The target was the ribosomal protein S18 acetylase RimI-like enzyme from Cytophagales.

Target sequence: MNWRIVPYRTEHTESLRLVYQQARQVAFPWIDPVSFRLTDFDAVTREETVLVAVEQATPVGFIAWWPPDNFIHSLFVSPAYIGRGIGKVLLRTCLADIGRPVTLKCKAANQRALQFYYSQGWQFVEQAESPQGAYVLLTYGG

Starting minibinder sequence: MKPVSELTDEEKMEVGRRVKRLFARVRATRDEGERARLQAEFERWKEYYDEVWRERRSLRYAG

All structures and binding outcomes described here were predicted by a model rather than measured.

## Variant 1: Ala62Ser

The first substitution, Ala62Ser, fell in the binder's C-terminal tail, where alanine lay against target Ser74 and Leu104 and made backbone hydrogen bonds to His73, Lys105 and Tyr117. Predicted binding was essentially unchanged. The variant could not be placed reliably, and the starting design remained the current lead.

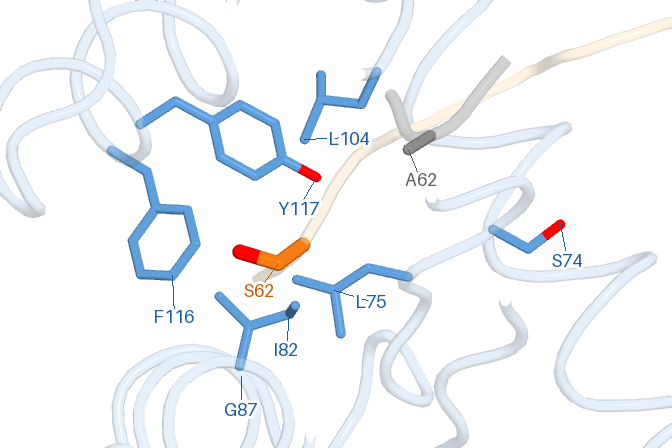
Ala62Ser overlaid on the earlier pose near target Ser74 and Leu104, with the old side chain gray, the new one orange and target residues blue. Each close-up shows one of several predicted models, with close polar atoms joined by dashes; the text counts only contacts that most of the models share.

## Variant 2: Phe23Glu and Tyr49Leu

Phe23Glu replaced a helix 1 ring resting on target Pro67 and Pro68, and Tyr49Leu a helix 2 ring against target Trp66. Predicted binding was weaker. No dependable pose emerged, but losing aromatic cover over either nonpolar surface could explain the result.

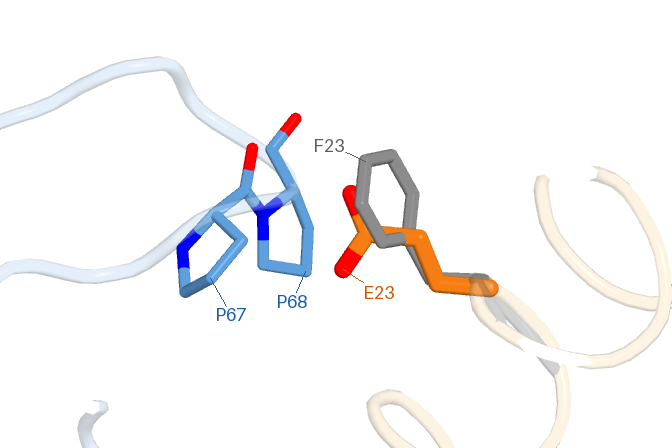
Phe23Glu overlaid on the earlier pose, beside target Pro67 and Pro68.

## Variant 3: Arg27Val

Arg27Val changed a helix 1 residue that only grazed target Asp97. The prediction hardly moved. Valine found no lasting partner, which suggested a peripheral position.

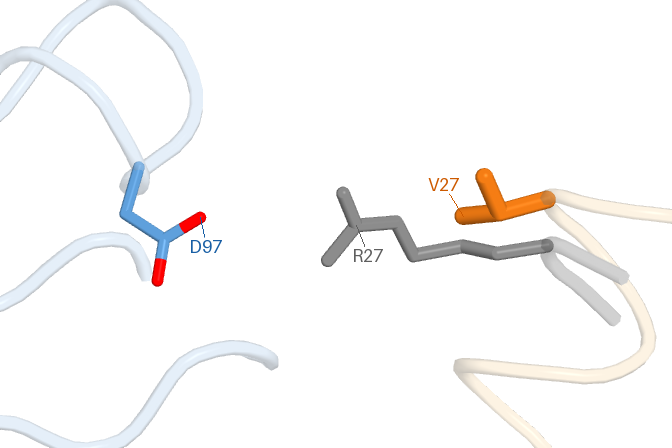
Arg27Val near target Asp97.

## Variant 4: Lys20Arg and Gly63Trp

Lys20Arg altered a helix 1 lysine that touched target Trp66 and hydrogen-bonded to the backbone of Glu47 and Glu48. Gly63Trp replaced the terminal glycine, whose backbone paired with target Lys107. Together they left predicted binding about level. Arginine reached target Thr49 and Pro67, while tryptophan settled against target Phe76, Arg112 and Ala113, perhaps only offsetting the bonds lost to Glu48 and Lys107.

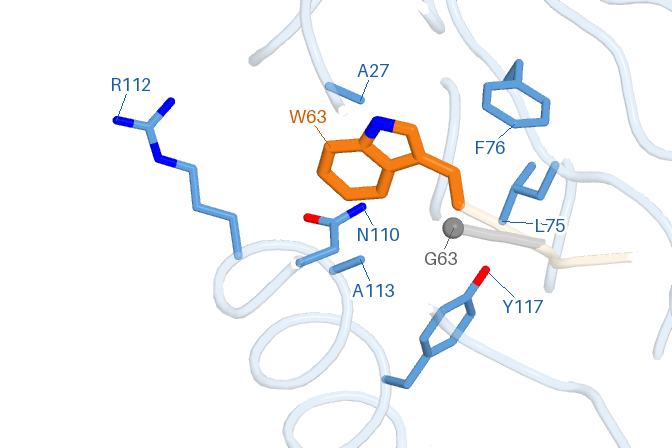
Gly63Trp among target Leu75, Phe76, Arg112 and Ala113.

## Variant 5: Gly16Phe and Phe23Arg

In helix 1, Gly16Phe added bulk where glycine brushed target Trp66, and Phe23Arg removed the ring on target Pro67 and Pro68. The result was a predicted loss. The pose was uncertain, so crowding by the new ring and a poor match between arginine and the prolines were only possibilities.

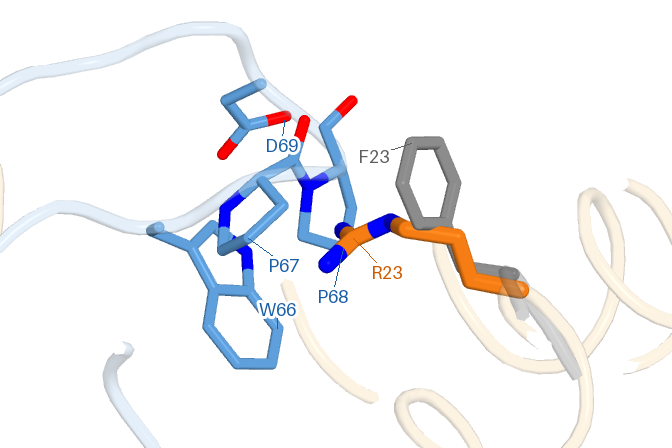
Phe23Arg overlaid on the earlier pose, near target Trp66, Pro67 and Pro68.

## Variant 6: Arg57Trp

Arg57Trp removed a salt bridge between helix 2 and target Asp69. Predicted binding stayed much the same. The tryptophan could not be located with confidence, but the bridge appeared dispensable.

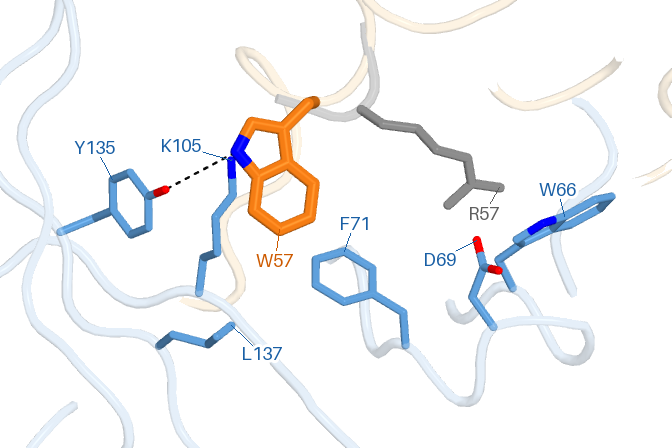
Arg57Trp with target Trp66, Asp69 and Phe71.

## Variant 7: Met13Ser and Trp53Leu

Met13Ser shortened a helix 1 side chain lying against target Arg46 and Glu47, while Trp53Leu replaced a helix 2 residue with no stable target contact. The pair gave a predicted gain and became the current lead. Serine hydrogen-bonded to target Glu47, leucine had no regular partner, and binder Arg57 lost its salt bridge. A small polar residue may have suited this charged patch, though neither substitution was tested alone.

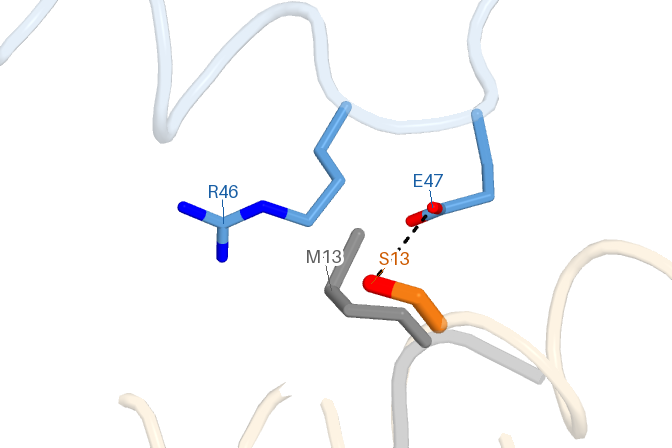
Met13Ser beside target Arg46 and Glu47.

## Variant 8: Arg60Tyr and Gly63Ala

Arg60Tyr and Gly63Ala both altered the tail, where arginine now leaned on target Phe71 and His73 and glycine bonded to the backbone of target Lys107. Predicted binding was far stronger, making this the current lead. Tyrosine lay against target Val44 and His73, alanine kept the backbone bond, and helix 1 gained contact with target Glu47. A rigid ring plausibly fitted that partly nonpolar site better than a flexible cation, but this comparison could not divide the credit.

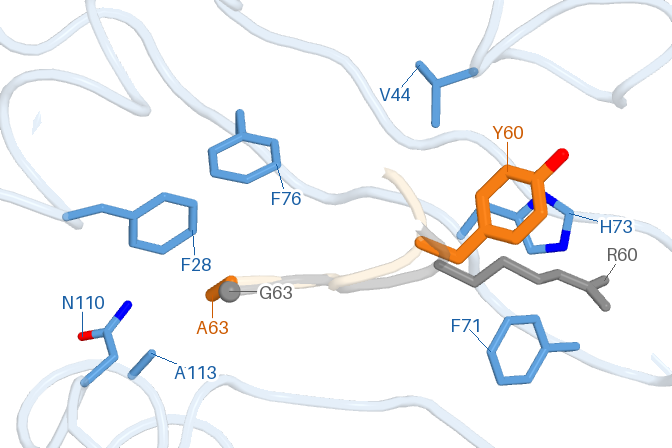
Arg60Tyr and Gly63Ala with target Val44, His73, Phe76 and Ala113.

## Variant 9: Phe23Tyr and Lys46Gln

Phe23Tyr added a hydroxyl to the ring on target Pro67 and Pro68. Lys46Gln neutralized a helix 2 lysine that touched target Pro68 and formed a salt bridge with Asp69. There was no clear predicted change. Tyrosine still covered both prolines, and glutamine hydrogen-bonded to target Trp66, possibly compensating for the bridge.

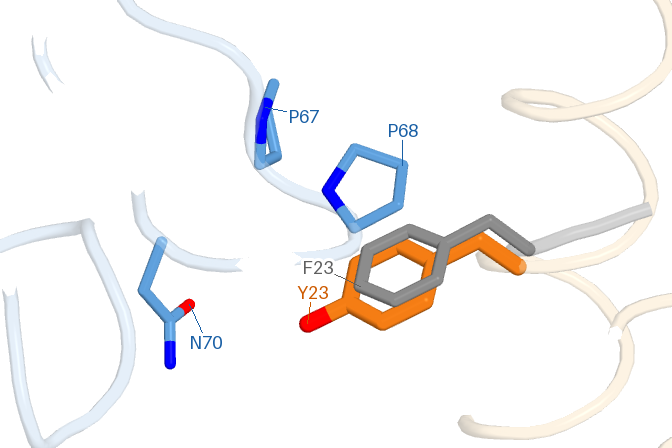
Phe23Tyr near target Pro67, Pro68 and Asn70.

## Variant 10: Lys20Leu and Tyr60Arg

Lys20Leu replaced a lysine that lay on target Trp66 and held Glu47 by a salt bridge and a backbone hydrogen bond. Tyr60Arg took the ring away from target Val44 and His73. A large predicted loss followed. Leucine met target Trp66, Pro67 and Pro68 but could not bond to Glu47, and arginine only skimmed its site, so both probably contributed.

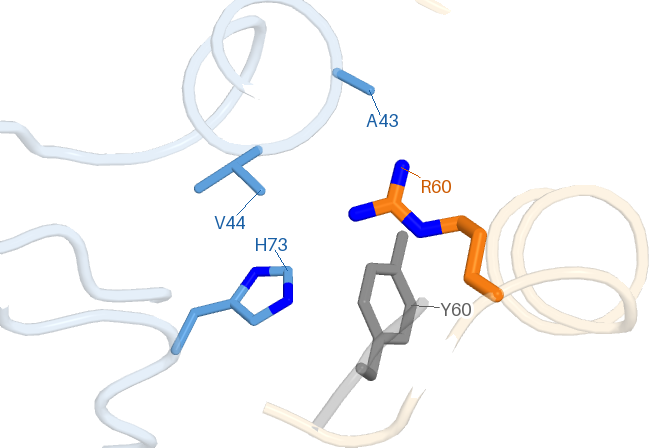
Tyr60Arg near target Ala43, Val44 and His73, with the old binder overlaid on the new pose.

## Variant 11: Lys20Leu and Ala63Pro

Lys20Leu again removed the amine holding target Glu47, this time with Ala63Pro at the residue bonded to target Lys107. Predicted binding was much weaker. The binder shifted, proline traded that bond for contacts with target Leu75, Phe76 and Tyr117, and binder Leu59 left target Asp40 and Val44. Proline has no backbone NH to donate, which may have compounded the loss of lysine.

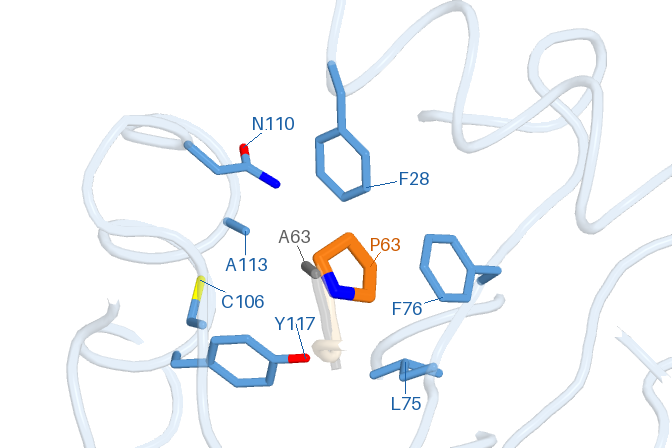
Ala63Pro among target Leu75, Phe76 and Tyr117.

## Variant 12: Ser13Glu

Ser13Glu put an acid where serine touched target Glu47. On its own it caused a large predicted loss. Glutamate formed a salt bridge with target Arg46 but also sat close to Glu47, and repulsion or added bulk likely outweighed the new pairing.

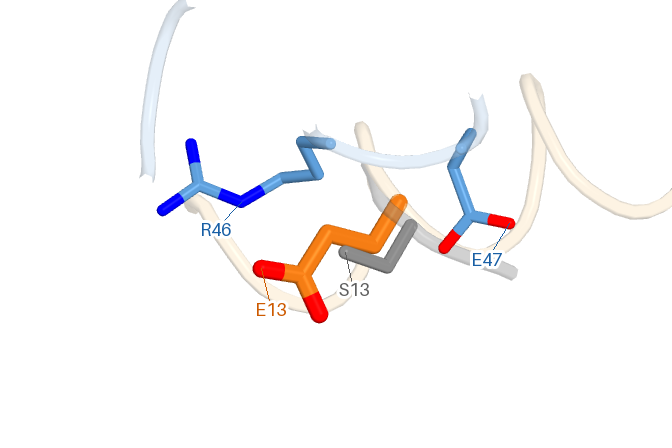
Ser13Glu beside target Arg46 and Glu47.

## Variant 13: Leu59Ala

At the end of helix 2, Leu59Ala trimmed a side chain nestled against target Asp40 and Val44. Predicted binding fell sharply. Alanine made no lasting contact, the pose moved, and binder Tyr61 lost its hold on target His73 and Lys105. Leucine therefore seemed to help seat the tail.

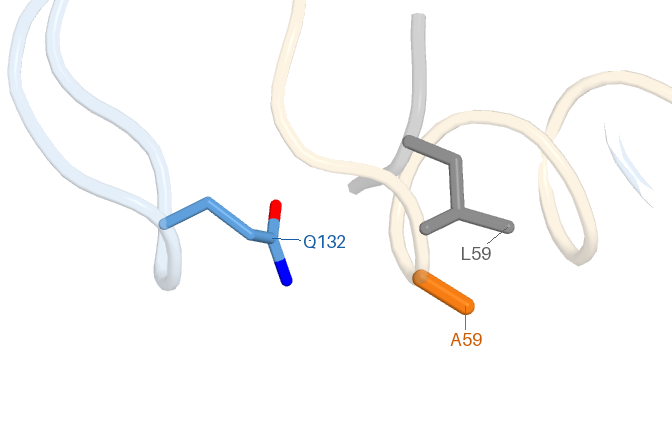
Leu59Ala and target Gln132, with the old binder overlaid on the new pose.

## Variant 14: Ser13Glu and Phe23Tyr

Ser13Glu, at the serine touching target Glu47, was combined with Phe23Tyr, at the ring over target Pro67 and Pro68. This variant was predicted to bind far more weakly. Tyrosine kept both proline contacts, while glutamate again met target Arg46 and Glu47. The acid was the likely cause, having done similar damage alone.

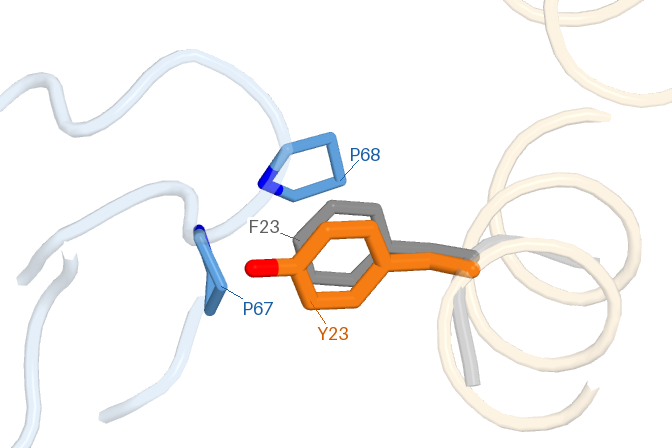
Phe23Tyr beside target Pro67 and Pro68.

## Variant 15: Tyr49Phe and Asp50His

In helix 2, Tyr49Phe removed the hydroxyl from a ring on target Trp66, and Asp50His replaced an acid close to target Asp69. The predicted loss was large. Phenylalanine kept its contact and histidine hydrogen-bonded to target Asp69, yet binder Leu53, Arg56 and Leu59 all lost contacts. An attractive local bond may have come at the expense of the helix's wider fit.

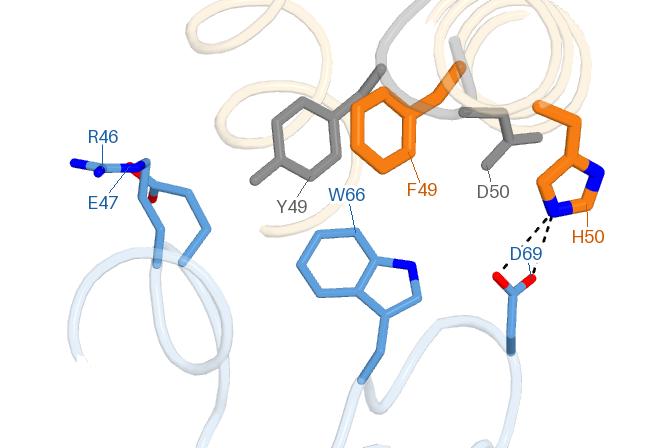
Tyr49Phe and Asp50His with target Glu47, Trp66 and Asp69.

## Variant 16: Leu59Phe

Leu59Phe enlarged the side chain sitting on target Asp40 and Val44. Predicted binding weakened. Like alanine, phenylalanine found no stable contact, suggesting that the site needed leucine's size and shape as well as its hydrophobicity.

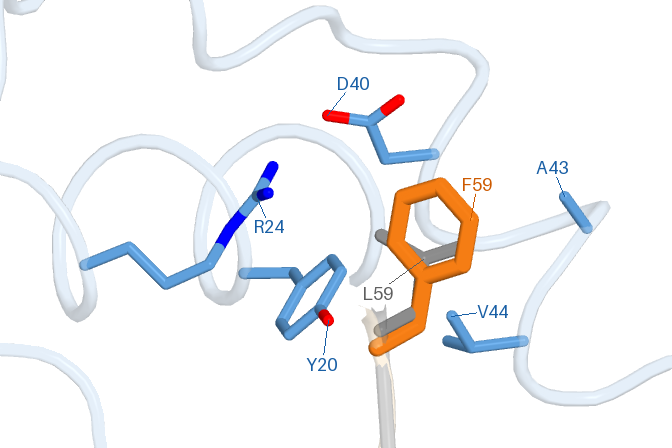
Leu59Phe near target Tyr20, Asp40 and Val44.

## Variant 17: Ala63Gly

Ala63Gly restored the terminal glycine where alanine paired with the backbone of target Lys107. Predicted binding was stronger, and this became the current lead. That bond persisted, while binder Ala62 lost one to target Leu75, so the contacts did not explain the gain. Only Arg60Tyr now separated this sequence from variant 7, which tied the large predicted gain in variant 8 to the tyrosine.

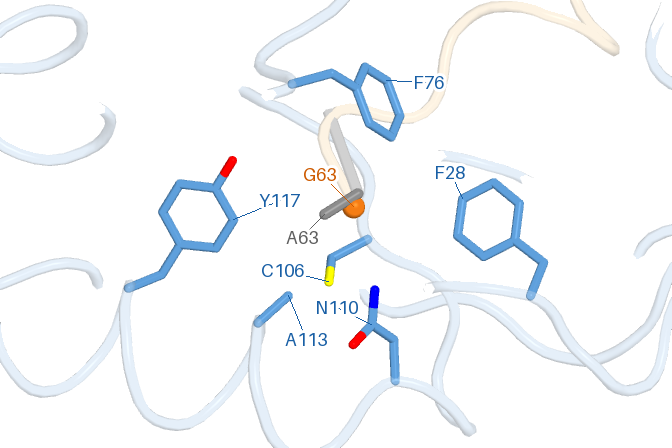
Ala63Gly among target Phe76, Cys106, Asn110 and Ala113.

## Variant 18: Lys46His and Arg56Trp

Lys46His changed the lysine that touched target Pro68 and paired with Asp69, and Arg56Trp replaced a helix 2 arginine lying against the like-charged target Arg46. Predicted binding dropped steeply. Histidine hydrogen-bonded to target Asp69 and tryptophan stayed on Arg46, but binder Leu59 came away from target Asp40 and Val44. That disturbance may have mattered, though either substitution could have caused it.

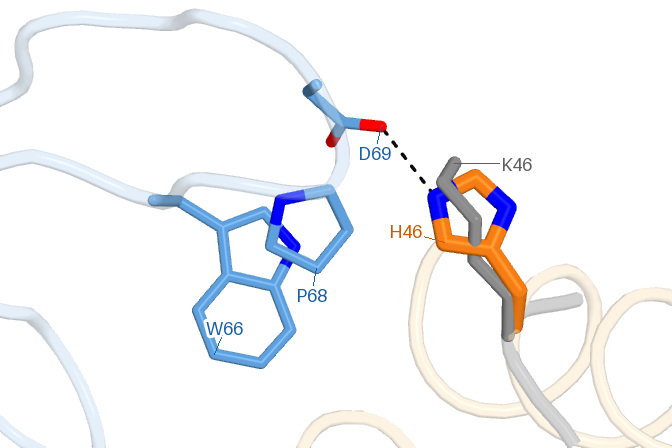
Lys46His near target Trp66, Pro68 and Asp69.

## Variant 19: Tyr49Phe

Tyr49Phe was made alone, at the ring against target Trp66. Predicted binding was comparable, and the current lead stood. Phenylalanine touched target Trp66 and Glu47, while binder Arg17 lost its salt bridge to the latter. The hydroxyl seemed unnecessary, pointing to Asp50His as the likelier problem in variant 15.

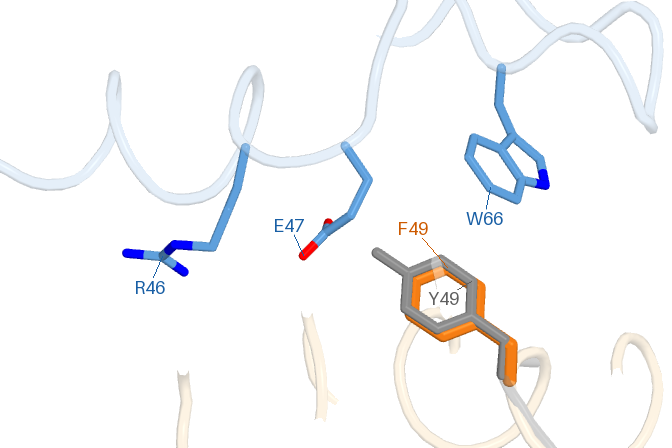
Tyr49Phe with target Arg46, Glu47 and Trp66.

## What the predictions favor

The best design was variant 17, carrying Met13Ser, Trp53Leu and Arg60Tyr. Its modelled interface was confident, and its predicted binding was far stronger than the starting design's.

Final sequence: MKPVSELTDEEKSEVGRRVKRLFARVRATRDEGERARLQAEFERWKEYYDEVLRERRSLYYAG

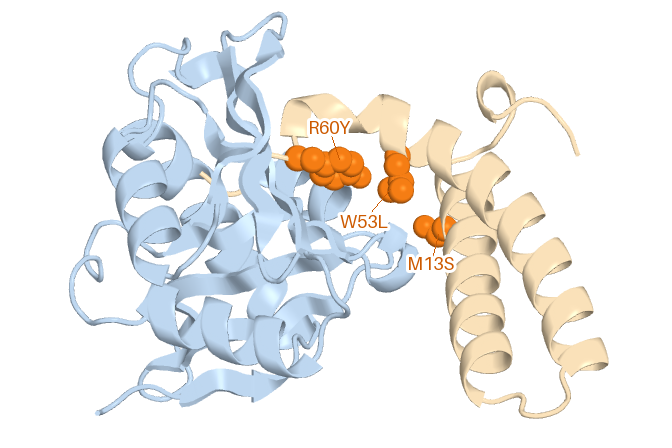
The final complex, with the target pale blue, the binder pale orange and side chains that differ from the start as orange spheres.

Around the binder's tail, the predictions favored leucine at 59 against target Asp40 and Val44, and tyrosine at 60 against target Val44 and His73. Binder Tyr61, Ala62 and Gly63 then paired through their backbones with target His73, Lys105 and Lys107, with glycine preferred to alanine at the terminus.

Along the helices, the favored design surrounded target Glu47 with a small, neutral Ser13 and the positive Arg17 and Lys20. Binder Val19, Tyr49 and Leu53 covered target Trp66, while binder Phe23 and Phe42 covered the neighbouring prolines. Exchanging phenylalanine and tyrosine appeared tolerable at binder positions 23 and 49.

The clearest things to avoid in the binder were glutamate at 13 and either alanine or phenylalanine at 59. Paired substitutions also argued, less directly, against leucine at 20, a charge at 23, histidine at 50, proline at 63, and Lys46His with Arg56Trp. A new hydrogen bond or salt bridge did not ensure a predicted gain, particularly when it brought like charges together or coincided with binder Leu59 leaving its site.